Q: The target is the Pseudomonas flagellar protein FliT: MSLAIQRIDEAREAMATALDNQDWDAIGPLDIACRLYIDEAMQEQPRNDYALRLSLEELLSFYGKLIYASRMQRNELAKKATRVKRSQKAANVYKLFG

The starting binder is a nanobody: QVQLVESGGGMVQPGGSLRLSCAASGFTFDSYRMSWVRRAPGKGPEWVSTIRAATGYTDYADSVKGRFTISRDNAKNTLYLQMNSLKPEDTALYYCAKGASKDLSKSGYWGQGTQVTVSS

Here is the predicted structure of the unmutated complex.
């Protein structure tokens, strides 16, 4: 098995671990590394197209999970901002009674 | 926390069958390759089989090809090993491994193992 293809699989699993730990800072550098390994694997001679396709299919499936998790994180931040605004409004109304 | 709990081991006569299970928790199961590794008495670890994450493709050590079948149920977070035509040399402690491949130098987290004993 090519070293570049093994590194793609390892990078995907490292990103999955980072996501499981909610370590968003680690994901960016791992994504960059993974893209470089894909370029490396595409340029290999001879190239193992079967193994590369399997690794890329699994990587794409993982990116789907990553995109979904990113949306969920953004939605939580939006919900927190809304709760803060409601709390502020209630406090402001209460002050009118004093 | 990652947990891998193997079960289904036991004593069986040569030619018999066993089905091992590995219950996984604490990680996104279907993002990782999963493997079975075994350790016979007095020997080092030996890779048995790997199943890939989303694609489900399988690979086996030559010594078990045609007799063992690895599978996974991603909905139940469970890895399986169906072992048929068991031989005395299959006697070992069998481990479930996260993120492992046949290159054991890059082994991930392992469970505690389940004992398989094949004797008459």

Where do they meet?

A: On a helical, highly charged surface. The binder's CDR1 reaches target Arg12, Glu13, Ala16, Thr17, Asp20 and Lys65. CDR2 gathers around target Glu58 and extends to target Asp9, Tyr50 and Leu54, while Lys106 in CDR3 pairs with target Glu10. Numbering is sequential along each chain, and residues are the binder's unless marked as the target's. All structures and binding outcomes here are computed rather than measured.

Q: What does Asp30→Pro do in CDR1?

A: Predicted binding is weaker. Asp30 forms a salt bridge with target Lys65, whereas uncharged proline only grazes that lysine. Losing the charge pair is a likely cause, and the starting design remains the current lead.

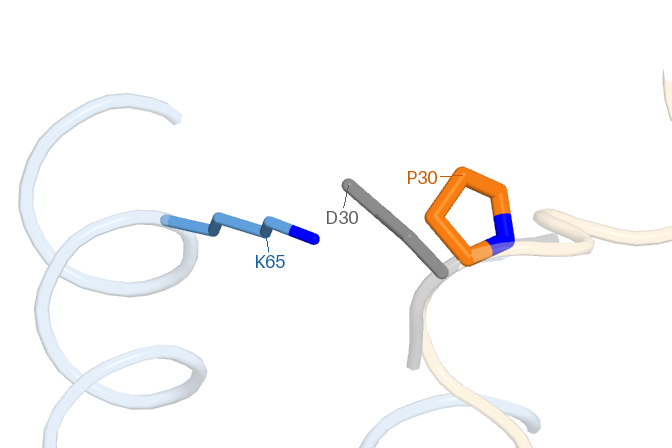
Asp30→Pro beside target Lys65, with the old side chain gray, the new one orange and the target's residues blue. The close-ups each come from a single predicted structure, whose polar contacts are dashed; the description keeps to bonds found in a majority of the models.

Q: And Ser31→Phe, next door?

A: Predicted binding is essentially unchanged, so the mutation is not kept. Serine's backbone hydrogen bond to target Arg12 gives way to ring packing against target Ala16, Phe62 and Lys65, and Asp30 loses its salt bridge. The added packing may roughly offset the lost polar contacts.

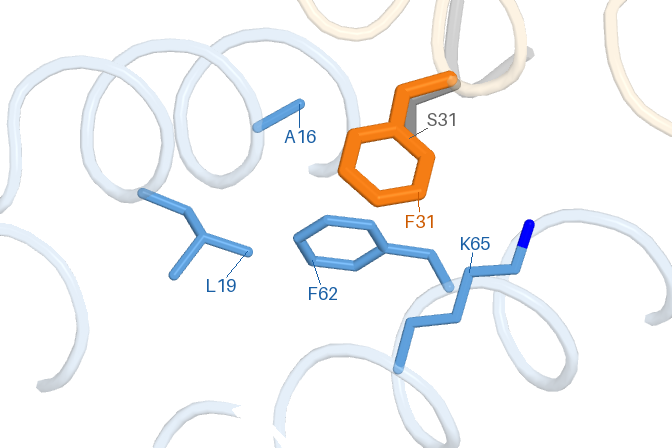
Ser31→Phe with target Ala16, Leu19, Phe62 and Lys65.

Q: How does Asp30→Ser fare?

A: It is computed to be unfavorable, and Asp30 stays. Serine hydrogen-bonds to target Lys65 but cannot form a salt bridge. Together with the proline result, this suggests that the lysine prefers a negatively charged partner.

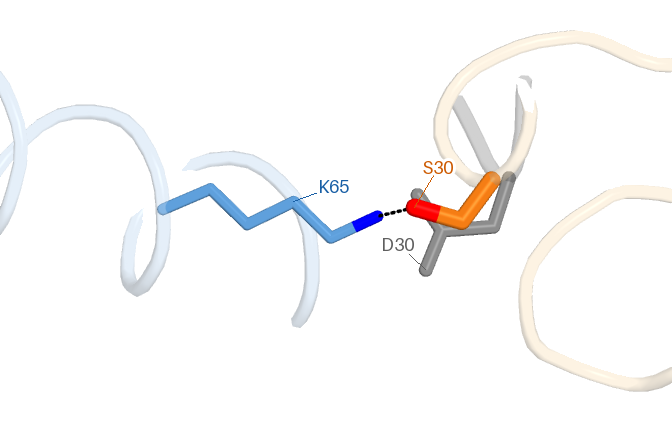
Asp30→Ser beside target Lys65.

Q: What about Ser31→Asp?

A: This is a predicted gain, and the candidate becomes the current lead. In place of the backbone hydrogen bond to target Arg12, Asp31 rests against target Ala16 and Phe62 and takes over the salt bridge to target Lys65 from Asp30. Supplying packing and charge from one position seems to outweigh the losses, which include Ala54's backbone hydrogen bond to target Glu58.

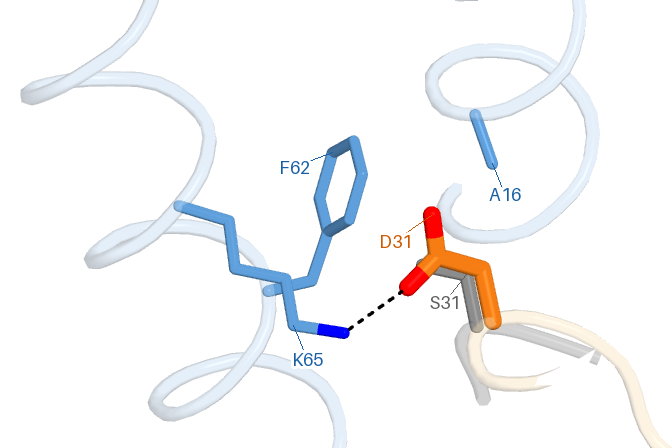
Ser31→Asp with target Ala16, Phe62 and Lys65.

Q: In CDR2, what comes of Tyr57→Met?

A: Predicted binding is reduced, so tyrosine stays. Its ring lies against both Tyr50 and Leu54 of the target, while methionine keeps only the leucine contact. A thin, flexible chain probably covers this patch less well than a broad ring.

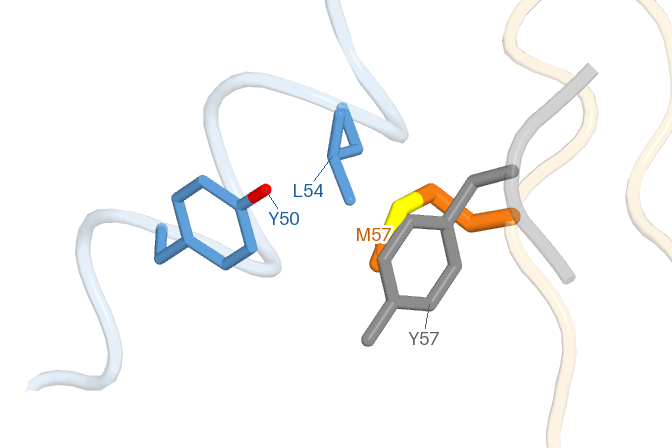
Tyr57→Met with target Tyr50 and Leu54.

Q: What is the effect of Phe27→Lys in CDR1?

A: It is computed to be about neutral and is not carried forward. Phe27 hardly reaches target Asp20, and Lys27 makes a backbone hydrogen bond to it. Thr28 also gains packing against target Ala16 and Asp20, and Asp30 recovers its salt bridge. The contacts do not explain why these additions bring no benefit.

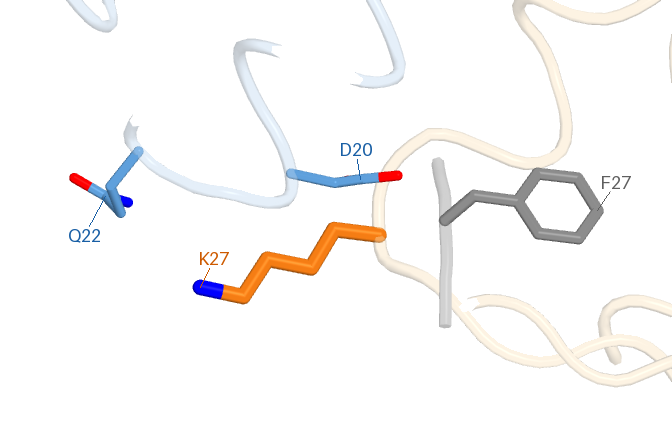
Phe27→Lys near target Asp20 and Gln22, with the old binder laid onto the new pose.

Q: And Lys98→Glu in CDR3?

A: The result is a large predicted loss, so Lys98 is retained. The lysine only brushes target Thr17, yet the candidate cannot be placed reliably on the target, leaving no new contacts to interpret. Reversing a charge near the acidic target Glu13 might cause repulsion, but that is conjecture.

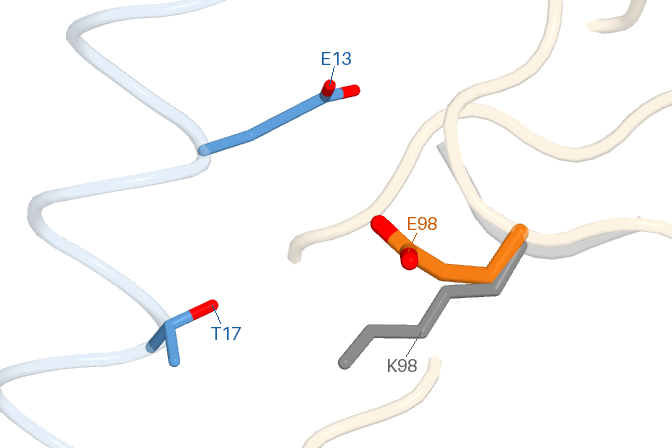
Lys98→Glu near target Glu13 and Thr17, with the candidate laid onto the earlier design's pose.

Q: What happens with Arg33→Gln in CDR1?

A: Predicted binding stays about level, and the current lead stands. Arg33 forms salt bridges with target Asp9 and Glu13 but also sits near the positive target Arg12. Glutamine keeps only the backbone hydrogen bond to target Glu13. Other contacts shift too: Arg52 loses its salt bridge to target Glu58, Ala54 regains its backbone bond there, and Ala100 meets target Asp9. Relief of repulsion and the new contacts may balance the losses.

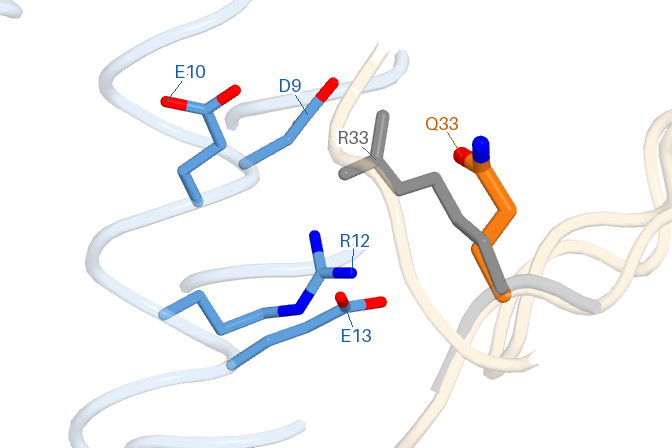
Arg33→Gln with target Asp9, Glu10, Arg12 and Glu13.

Q: How does Tyr57→Phe compare?

A: There is no clear predicted gain or loss, so Tyr57 remains. Phenylalanine covers target Tyr50 and Leu54 just as tyrosine does. Set beside methionine, this suggests that the ring matters and the hydroxyl adds little.

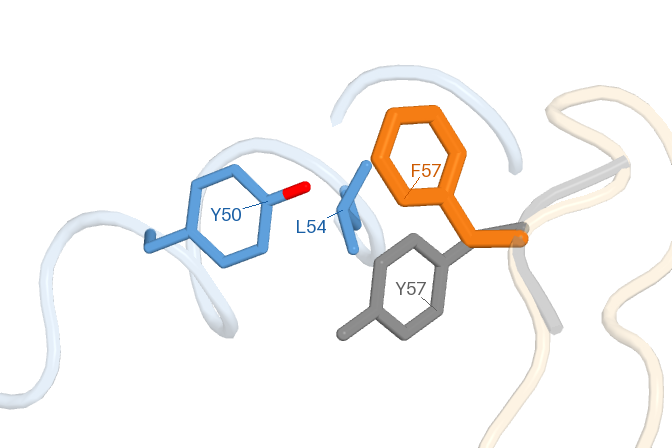
Tyr57→Phe with target Tyr50 and Leu54.

Q: What does Ala53→Leu do in CDR2?

A: Predicted binding is stronger, making this the current lead. Alanine offers only a backbone hydrogen bond to target Glu58, whereas leucine packs against target Arg12 and Glu58. Charged side chains have nonpolar stems, and leucine plausibly profits from covering them. This comes despite Ala54 and Thr55 losing some packing and Asp31 lying closer to the like-charged target Asp20.

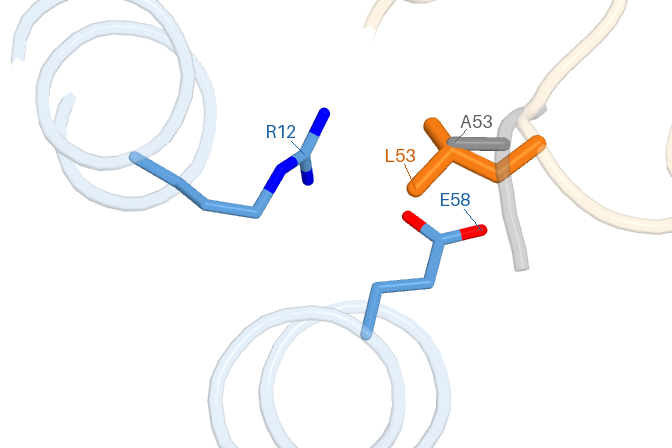
Ala53→Leu with target Arg12 and Glu58.

Q: And Leu53→Tyr at the same position?

A: Predicted binding is much weaker, and leucine stays. Tyrosine loses the packing against target Arg12 and scarcely meets target Glu58. Its long, rigid ring probably cannot settle where leucine fits.

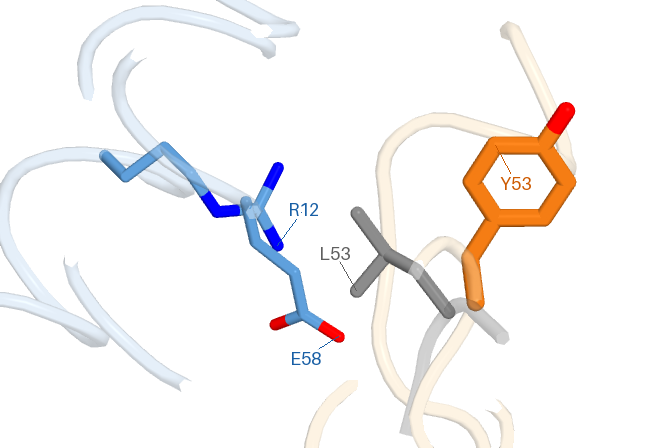
Leu53→Tyr with target Arg12 and Glu58.

Q: What about Arg33→Asn?

A: It is computed to be strongly unfavorable and is dropped. Like glutamine, asparagine gives up the salt bridges to target Asp9 and Glu13 and keeps the backbone bond to the latter. Ser101 gains a hydrogen bond to target Gln6. The lost bridges alone cannot explain why the two amides differ. Asparagine's shorter reach could matter, as could Leu53, which the glutamine candidate lacks.

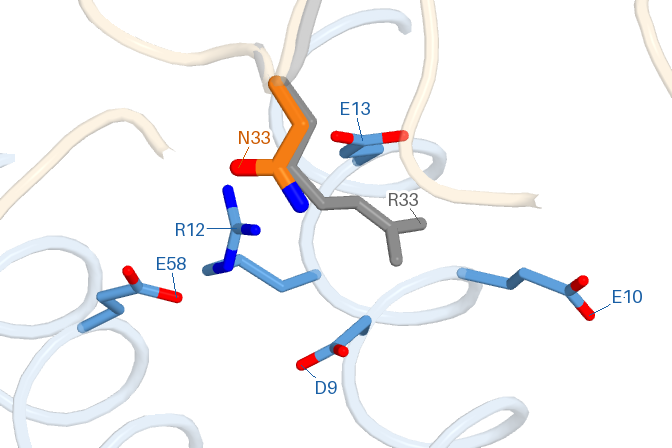
Arg33→Asn with target Asp9, Glu10, Arg12, Glu13 and Glu58.

Q: How does Asp31→Pro turn out?

A: It brings a large predicted loss and is set aside. Proline still touches target Ala16 and Phe62 and makes a backbone hydrogen bond to target Arg12, but the salt bridge with target Lys65 passes back to Asp30. Tyr32 loses its hydrogen bond to target Asp20, and Leu53 its packing against target Arg12. Beyond removing the charge, proline may constrain the loop unhelpfully.

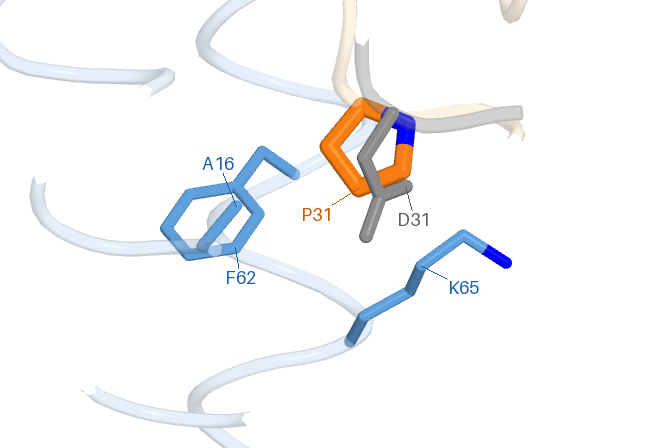
Asp31→Pro with target Ala16, Phe62 and Lys65.

Q: And Asp31→Leu?

A: Predicted binding is reduced, so Asp31 is kept. Leucine lies against target Ala16, Phe62 and Lys65, and again the salt bridge returns to Asp30. The acid apparently serves better at position 31, where nonpolar packing alone does not replace it.

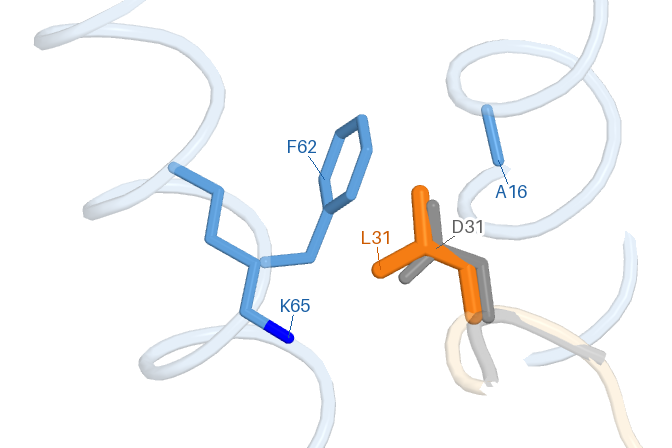
Asp31→Leu with target Ala16, Phe62 and Lys65.

Q: What follows from Tyr32→Phe in CDR1?

A: Predicted binding is improved, and this candidate is now the current lead. Tyrosine packs against target Glu13 and Ala16 and hydrogen-bonds to target Thr17 and Asp20. Phenylalanine gives up those bonds, keeps the packing and extends it to target Thr17. A hydroxyl must shed water to enter an interface, and here its hydrogen bonds may not repay that cost.

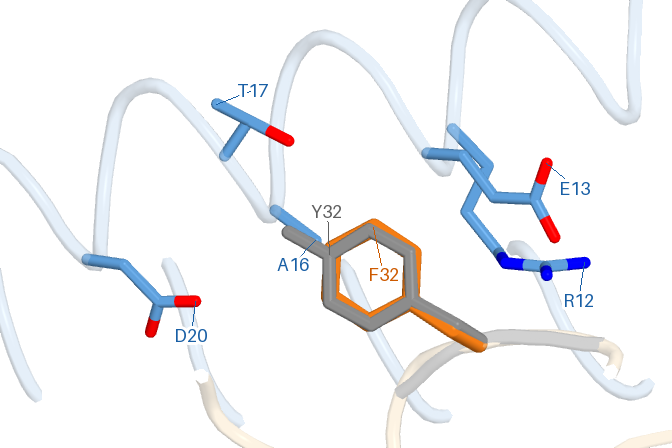
Tyr32→Phe with target Arg12, Glu13, Ala16, Thr17 and Asp20.

Q: What does Leu53→Ile do?

A: It leaves predicted binding about the same, so leucine remains. Both isomers pack against target Arg12 and Glu58, although isoleucine lacks the backbone hydrogen bond that leucine makes to that glutamate in the current lead. Size and nonpolar character seem to matter more than where the chain branches.

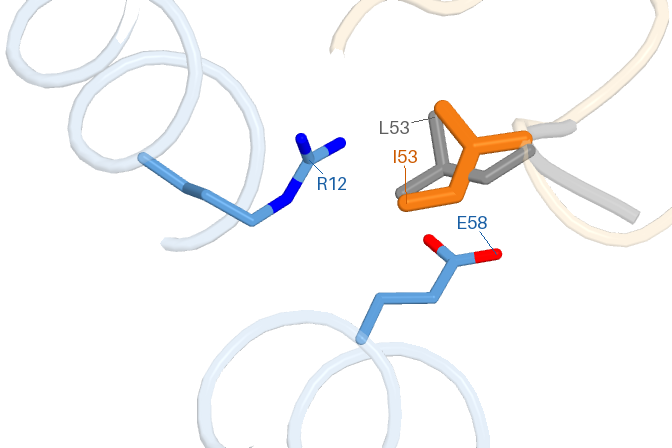
Leu53→Ile with target Arg12 and Glu58.

Q: Which design is best overall?

A: The one carrying Ser31→Asp + Tyr32→Phe + Ala53→Leu. Its predicted binding is much stronger than the starting design's, and its interface is modelled with confidence.

Its sequence is: QVQLVESGGGMVQPGGSLRLSCAASGFTFDDFRMSWVRRAPGKGPEWVSTIRLATGYTDYADSVKGRFTISRDNAKNTLYLQMNSLKPEDTALYYCAKGASKDLSKSGYWGQGTQVTVSS

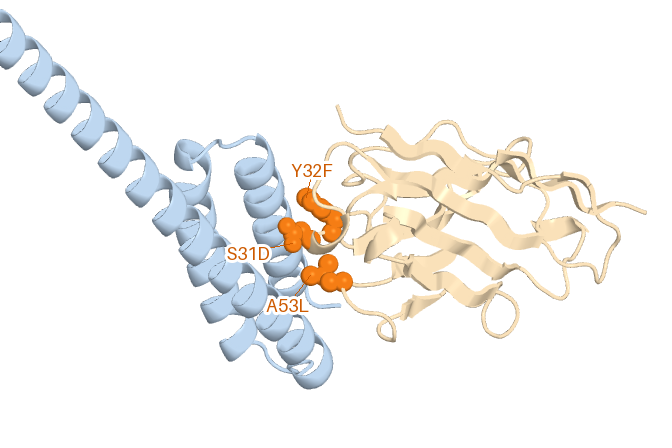
The whole final complex, with the target pale blue, the binder pale orange and the side chains of Ser31→Asp + Tyr32→Phe + Ala53→Leu as orange spheres.

Q: So what does this target want from a binder?

A: The predictions favor well-placed charges combined with closely fitting nonpolar groups. In CDR1, that means aspartate at 31 to pair with target Lys65, and phenylalanine at 32 over target Glu13, Ala16 and Thr17. In CDR2, it means leucine or isoleucine at 53 against target Arg12 and Glu58, and an aromatic ring at 57 beside target Leu54.

Around these, Arg33 bridges to target Asp9 and Glu13, though glutamine is tolerated in an earlier lead. Thr28 bonds to target Asp20, Arg52 to target Asp9 and Glu58, and Lys106 to target Glu10, but no mutation tests these three.

The predictions disfavor proline or leucine at 31, tyrosine at 53, asparagine at 33, methionine at 57, and removing the acid at 30 while it is the partner of target Lys65. They also weigh heavily against glutamate at 98, even though Lys98 makes little direct contact.